A proline at the start of a helix is the landmark of this site on the radical SAM core domain of biotin synthase from Leptospira biflexa serovar Patoc. Our binder is a 93-residue minibinder. Every structure and outcome here is computed, so treat each as plausible but unmeasured.

Target sequence: NRVRIHILDNIKNGYCPEDCGYCAQRKGGESGIQEYSLKSPEEIWEDAKKAKENGAYRFCMVTSGRGPTDKAVDKLAETISKINGELGMKVCLSAGILDGKKAKTLKDAGLDRYNHNLNTSESKYNEICSTHTFKDRLTTLEAAKEAEIGLCSGIIVGMGEELKDIVQVAFELKRLGVISIPVNFFIPIKGHAIQKSTLTPEFCVRVLSVFRLVNPD

Starting binder: MKISIKIIKSEEDMIMFLVDFYEAPLSIIAKVMKKLFQVMYDATDDEDLKETLRSYLEELSKIKPDDEEAIEEFLEKFGIGGDLFDLLKALSQ

The two are predicted to dock like this:
Amino acid sequence: NRVRIHILDNIKNGYCPEDCGYCAQRKGGESGIQEYSLKSPEEIWEDAKKAKENGAYRFCMVTSGRGPTDKAVDKLAETISKINGELGMKVCLSAGILDGKKAKTLKDAGLDRYNHNLNTSESKYNEICSTHTFKDRLTTLEAAKEAEIGLCSGIIVGMGEELKDIVQVAFELKRLGVISIPVNFFIPIKGHAIQKSTLTPEFCVRVLSVFRLVNPD
Amino acid sequence: MKISIKIIKSEEDMIMFLVDFYEAPLSIIAKVMKKLFQVMYDATDDEDLKETLRSYLEELSKIKPDDEEAIEEFLEKFGIGGDLFDLLKALSQ
Repeated sequence: NRVRIHILDNIKNGYCPEDCGYCAQRKGGESGIQEYSLKSPEEIWEDAKKAKENGAYRFCMVTSGRGPTDKAVDKLAETISKINGELGMKVCLSAGILDGKKAKTLKDAGLDRYNHNLNTSESKYNEICSTHTFKDRLTTLEAAKEAEIGLCSGIIVGMGEELKDIVQVAFELKRLGVISIPVNFFIPIKGHAIQKSTLTPEFCVRVLSVFRLVNPD
Repeated sequence: MKISIKIIKSEEDMIMFLVDFYEAPLSIIAKVMKKLFQVMYDATDDEDLKETLRSYLEELSKIKPDDEEAIEEFLEKFGIGGDLFDLLKALSQ
């Protein structure tokens, strides 16, 4: 019944909580960076005001790095509280790995959703990521769930996984009670020398059907 | 669970086709398939894949958006009704 405006890469409407397209090989973005967004709290506030003026229902913040420090969480919490309280917008965050204390701090500040994809099955995960584990991502989602933050979590398709991997993730996401499941189909651009996806139209249909059938609501 | 569609260029060599699942009626699934197949068609230079995609897009173009029986018949060509139900049941236990 409702139309929701999600802000993708537009500073005027906020930050987009995107995993990088090279997500199976997110080495440069995760391994050495401890910063969240380079924007100051004042710049973020101005972006949030512009998003409100443009009718955005939700303002999403994305930070780089493995996960936020306690100091970064405190600053994010202050910003979230101001946006929520003064602009009345729902706030979403994608900032990497969280523990329960950090999740509670963010929830107390008014965080509505946390975006943290599982990306692939536990058994496949070690093949696509060397800097953290499936367990690390699952633990973050459980911490956010226990803090009563709404969960957005999904997968990446086209990295050599089998249908059974997709089904396993679908049931994990159902168990976690996620609100939104981004399913990312990894489609190579023609003429480039980079490794090509193994994605077929038949597999895509089966993936879409899995998510439809596992959660038919 | 709900569906929304976003197309995001994540790297120079790759396109990330995002489907955000919430509210998933068959008419929406059909729209997602059409869009996804078209993006794949435009992105590939594999002639066999282009032919397969062109054939599927042609079939989908003949299906009315509210014709759930026709959409289900299209999906069944990929083993969705039988094999997938059995797999889901086995893994849900």

The binder's first two helices gather around that proline, target P201. Its second strand pairs with target I181 through I189, and its fourth helix lies against target V167, F171 and L213. Each variant is made from the best design so far, the parent sequence, and its mutations carry forward only if it does better.

Binder D13 makes a backbone hydrogen bond with target I189 and touches H192, while binder V32 rests on target L208. Would you expect D13→S + V32→K to keep, gain or lose binding?

Prediction: Likely to keep it. S13 only grazes the target and K32 finds no steady partner, so the old contacts seem dispensable.

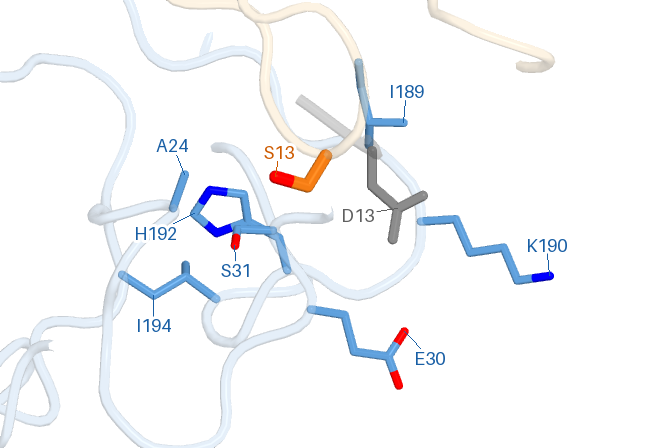
D13→S near target I189, K190 and H192, with the old side chain gray, the new one orange and the target's residues blue. In every panel, a dashed line is a polar contact in that particular model; the text follows the consensus of the predictions, so the two can differ.

Now take D13→L + L26→R, where binder L26 lies against target R212. Does this leave binding better or worse than in the parent sequence?

Prediction: Worse. L13 keeps the backbone bond and reaches target A24, S31 and I33. But R26 brings a positive charge close to target R212, and repulsion may outweigh those gains.

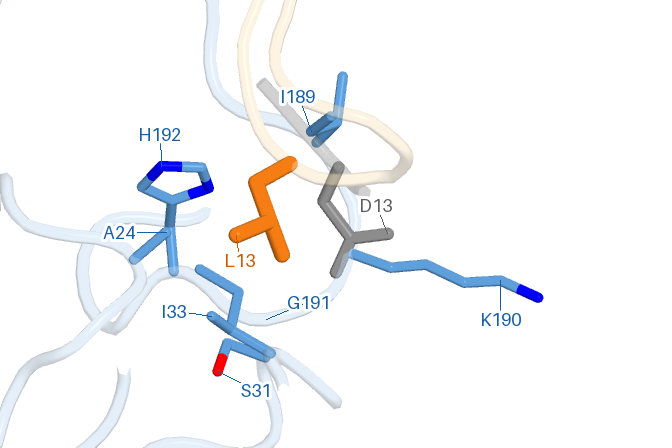
D13→L among target A24, S31, I33, I189 and H192.

Binder K6 touches target L8. Binder F78 covers target E202 and V205, its backbone bonding to R206. Does K6→N + F78→M bind less well?

Prediction: No, about as well. The pose shifts, with N6 and the binder's first strand taking over pairing along the target strand. M78 meets target P201, E202 and V205. One arrangement apparently substitutes for the other.

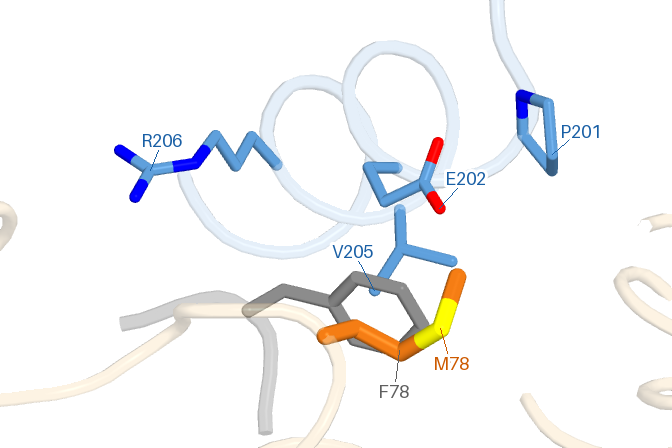
F78→M beside target P201, E202, V205 and R206.

Binder M1 has no steady contact, while Y56 leans on target P201 and hydrogen-bonds to E202. With M1→W + Y56→V, does the binder become less sticky?

Prediction: No, about equally sticky. In a shifted pose, W1 brushes target R2 and R4, and V56 holds only target P201. The tyrosine's hydrogen bond appears optional.

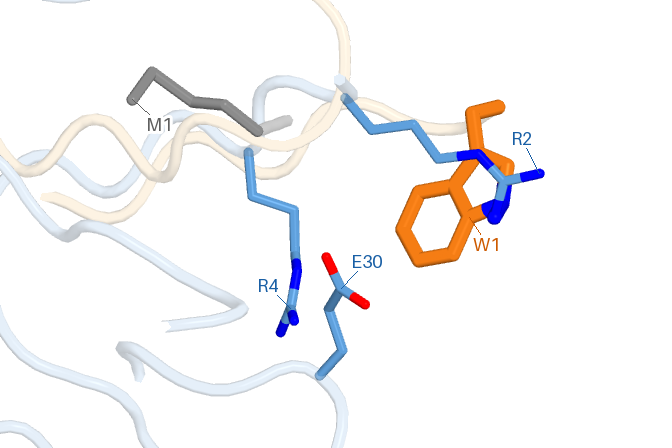
M1→W near target R2, R4 and E30, with the old binder laid onto the new pose.

Binder L36 sits against target F185 and C204, and binder F37 against target P201 and V205. Should L36→M + F37→A keep, gain or lose binding?

Prediction: Likely to lose a great deal. The binder can no longer be placed reliably. Removing an aromatic ring and making its neighbor more flexible may undo the hydrophobic fit, though we cannot separate the two effects.

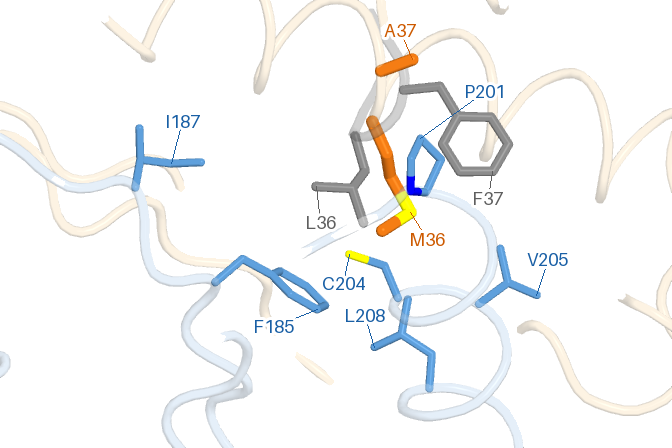
L36→M + F37→A with target F185, P201, C204 and V205.

Binder F17 meets target F185 through both backbone and side chain, and binder I80 touches target R206 and S209. Is binding better or worse with F17→L + I80→K?

Prediction: Neither; it looks about equal. L17 keeps the backbone bond and leans on target I187. K80 and nearby binder L84 lose contacts, perhaps offset by a new salt bridge from binder E72 to target R212.

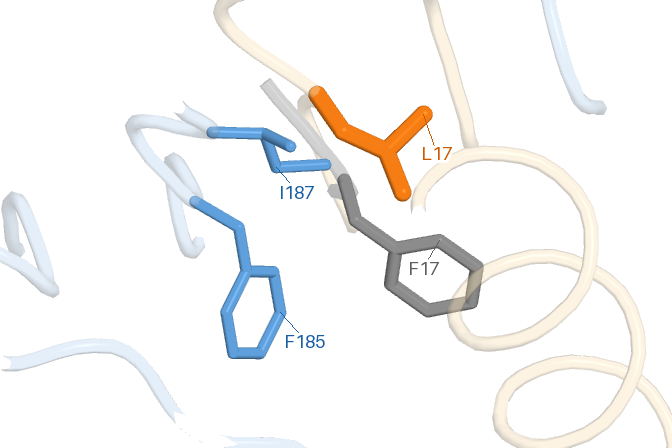
F17→L beside target F185 and I187.

Binder T44 skims target K190, and binder L49 rests on target P201. Does T44→K + L49→A bind less well than the parent sequence?

Prediction: Yes, far less well. With no dependable pose, we can only suggest causes: alanine may leave a gap by the proline, or the new lysine may repel target K190.

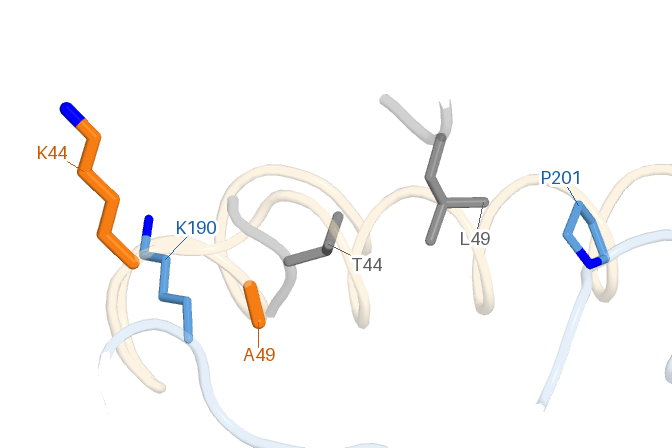
T44→K + L49→A near target K190 and P201, with the variant laid onto the earlier pose.

Binder E11 just reaches target I189, while binder M16 lies across target N184 and F186. Does E11→D + M16→W make the binder less sticky?

Prediction: No, about as sticky as before. D11 stays marginal, and W16 keeps the methionine's partners while adding target I156. There seems to be room for the large ring, though the binder's fourth helix sheds some contacts.

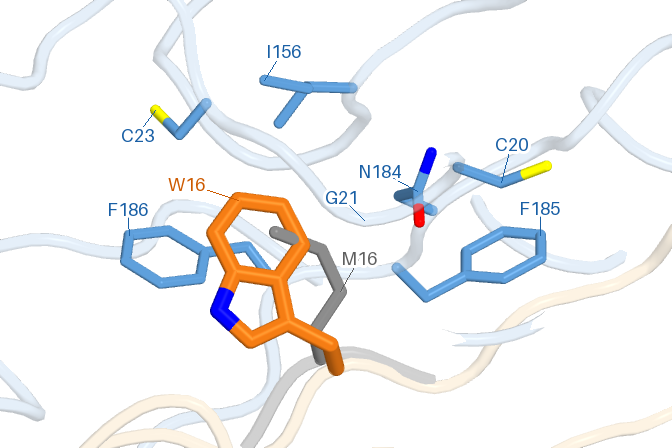
M16→W with target I156, N184 and F186.

Binder D42 grazes target K190, and binder Y56, as before, meets target P201 and E202. Do you expect D42→S + Y56→F to keep, gain or lose binding?

Prediction: Likely to lose heavily. S42 has no steady partner, and F56 touches target P201 and V205 without the bond to E202. Valine gave up that bond in a variant that fared no worse, so its loss alone is a poor explanation. The contacts leave the cause unresolved.

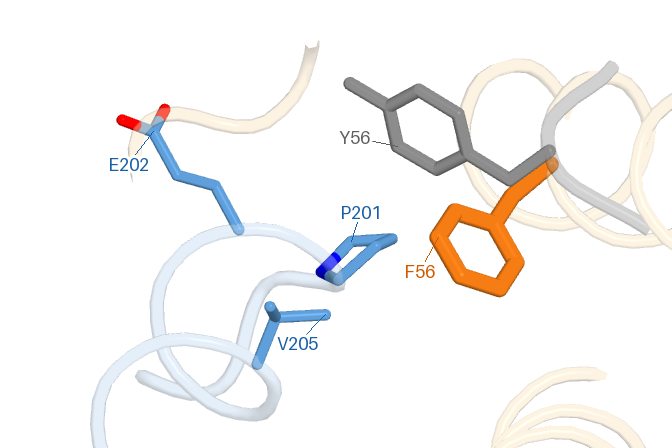
Y56→F beside target P201, E202 and V205.

Binder D13 bonds to the backbone of target I189. Binder I15 touches that same residue and pairs with target I187. Does D13→N + I15→T leave binding better or worse?

Prediction: Neither, roughly equal. N13 makes only glancing contact, but T15 keeps its backbone bond. Threonine, branched like isoleucine, probably suits the strand well enough.

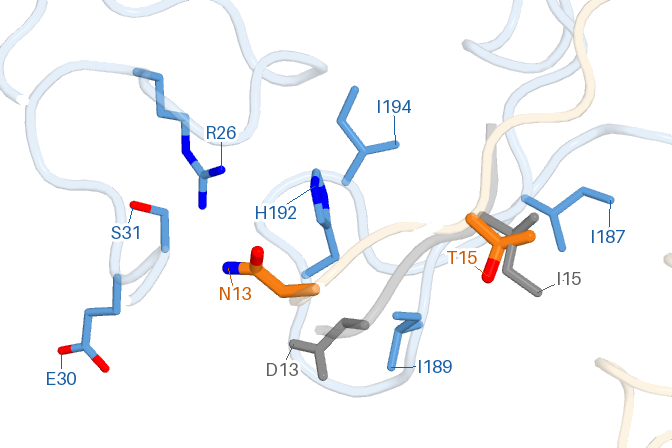
D13→N + I15→T near target I187, I189 and H192.

Binder L18 and L53 each rest on a target proline, P182 and P201 respectively. Does L18→I + L53→F bind less well?

Prediction: Yes, much less well. No trustworthy pose emerges to explain it. Phenylalanine might crowd the helices around target P201, but the strand mutation could also contribute.

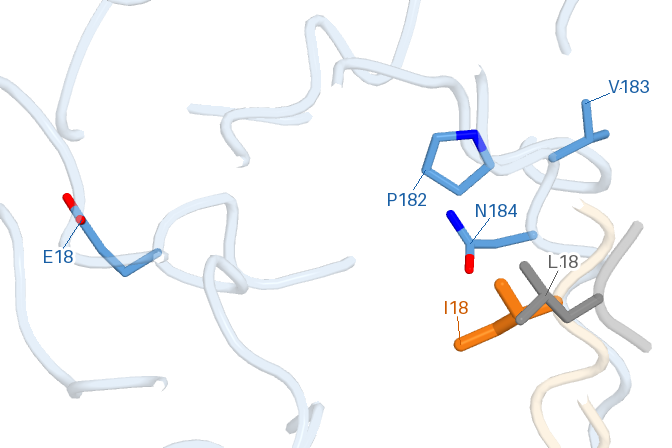
L18→I beside target P182, V183 and N184.

Neither I8 nor F85 of the binder touches the target steadily. With I8→R + F85→L, does the binder become less sticky?

Prediction: No, stickier, and this variant becomes the parent sequence. R8 merely brushes target L8, and L85 brushes target L213. Such faint contacts do not explain the gain.

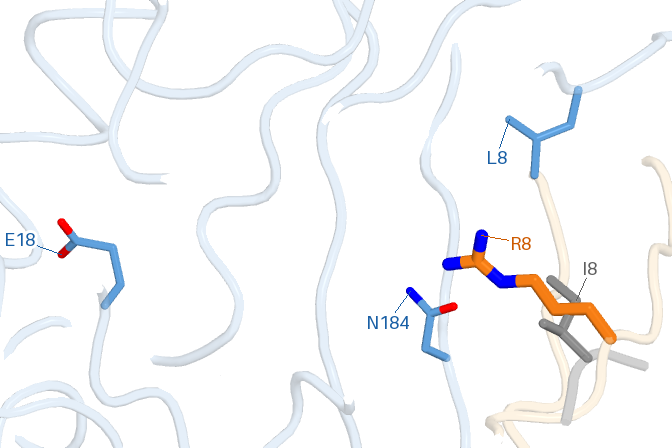
I8→R near target L8, E18 and N184.

Binder F17 pairs with target F185. Binder F21 pairs with target I181 and began with its ring against target V183, L208 and F211. Will F17→N + F21→W keep, gain or lose binding?

Prediction: Likely to lose binding. Neither new residue holds the target, and the pose shifts toward pairing through the binder's first strand. A polar side chain and a bulkier ring together may fit this hydrophobic face poorly.

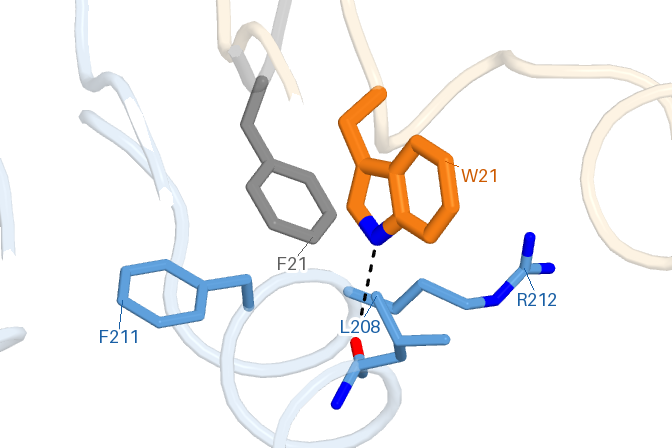
F21→W with target L208, F211 and R212, the old binder laid onto the new pose.

Binder L18 touches target P182, and binder V19 bonds to the backbone of target V183. Is L18→E + V19→T better or worse at binding?

Prediction: Neither; about the same. Both new residues lose steady contact, while the backbone of binder G79 gains a bond to target R206. Hydrophobic side chains seem unnecessary at these two positions.

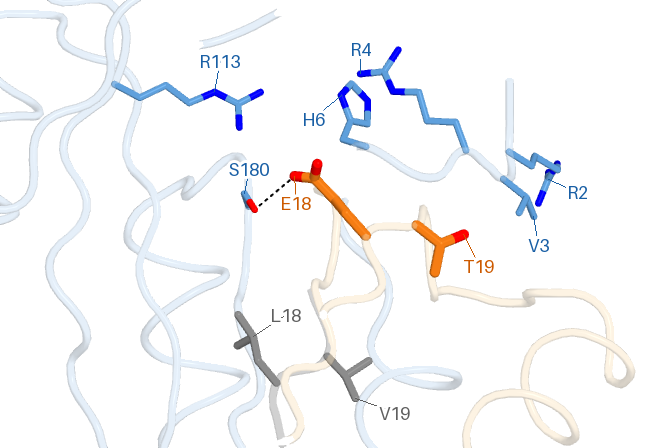
L18→E + V19→T near target R4, H6, R113 and S180, the old binder laid onto the new pose.

Recall that binder L36 meets target F185 and C204, and binder F78 meets target E202, V205 and R206. Does L36→I + F78→W bind less well?

Prediction: Yes, by a wide margin. I36 keeps the same partners, whereas W78 scarcely reaches target E202. That suggests tryptophan fits poorly where methionine was tolerated, although isoleucine's different shape may matter too.

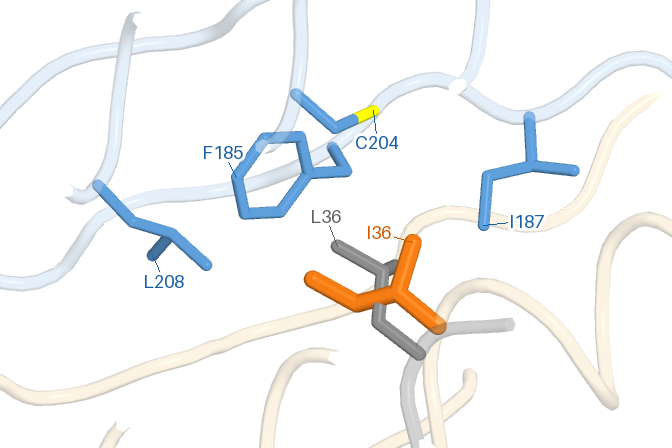
L36→I among target F185, I187, C204 and L208.

In the parent sequence, L88 touches target V167 and L213, and L91 touches target K164 and V167. Does L88→V + L91→E make the binder less sticky?

Prediction: No, it becomes stickier, and both mutations carry forward. Each new residue keeps the old partners and adds target F171. The smaller valine may let the helix settle, and glutamate may suit the positive charge of target K164. Neither can take the credit alone.

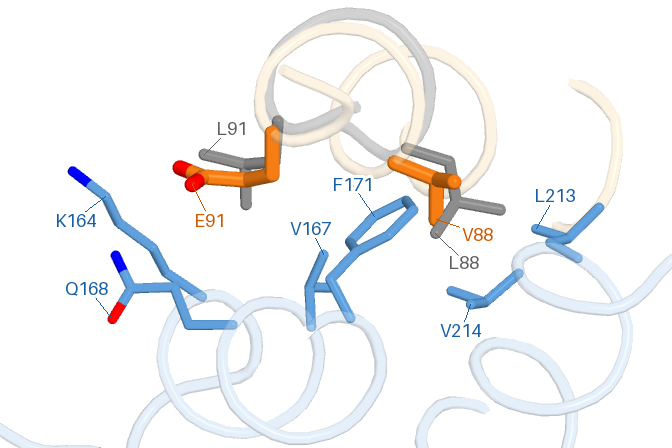
L88→V + L91→E against target K164, V167, F171 and L213.

Binder L18 still rests on target P182, but binder V19 now only grazes target I181. Would you expect L18→Q + V19→A to keep, gain or lose binding?

Prediction: Likely to gain, so both are kept. Q18 spans target P182 and N184, and A19 restores the backbone bond to target V183. Salt bridges also appear from binder E11 to target R26 and from binder E91 to target K164. The pair may help the strand seat more snugly.

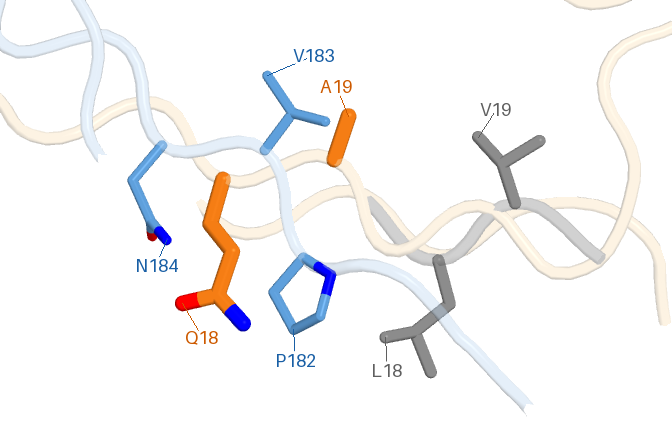
L18→Q + V19→A along target P182, V183 and N184, the old binder laid onto the new pose.

That variant is the best overall, carrying I8→R + L18→Q + V19→A + F85→L + L88→V + L91→E. It is predicted to bind far better than the starting design, with a confidently modelled interface.

Final binder: MKISIKIRKSEEDMIMFQADFYEAPLSIIAKVMKKLFQVMYDATDDEDLKETLRSYLEELSKIKPDDEEAIEEFLEKFGIGGDLLDLVKAESQ

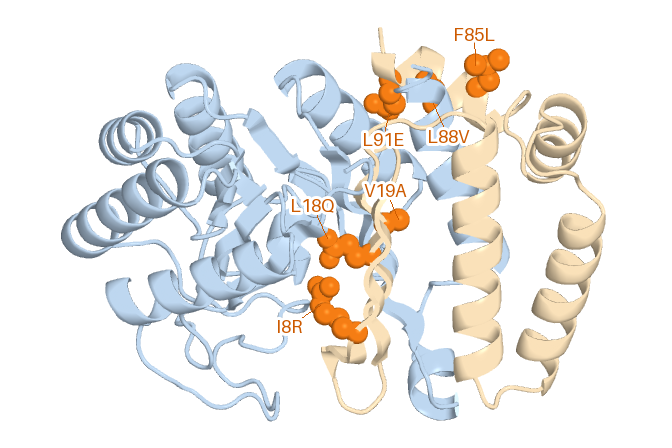
The whole final complex, with the target pale blue, the binder pale orange and side chains that differ from the start as orange spheres.

So what does this target want? The predictions favor a binder strand, around positions 13 to 21, that pairs backbone to backbone with target I181 through I189. Binder F17 and F21 supply hydrophobic packing, with leucine tolerated at 17, while glutamine at 18 and a small alanine at 19 do well together.

Around target P201, C204 and V205, they favor keeping the binder's hydrophobic cluster of L36, F37, L49, L53, Y56 and F78. Every large predicted loss involved this cluster, though always in paired mutations, and V56 and M78 were tolerated in shifted poses. On the fourth helix, they favor a compact hydrophobic residue at 88 facing target V167, F171 and L213, together with glutamate at 91 beside target K164.

With the same caution about pairs, the predictions argue against alanine at binder 37 or 49, larger rings at 21, 53 or 78, and a positive charge at 26 next to target R212.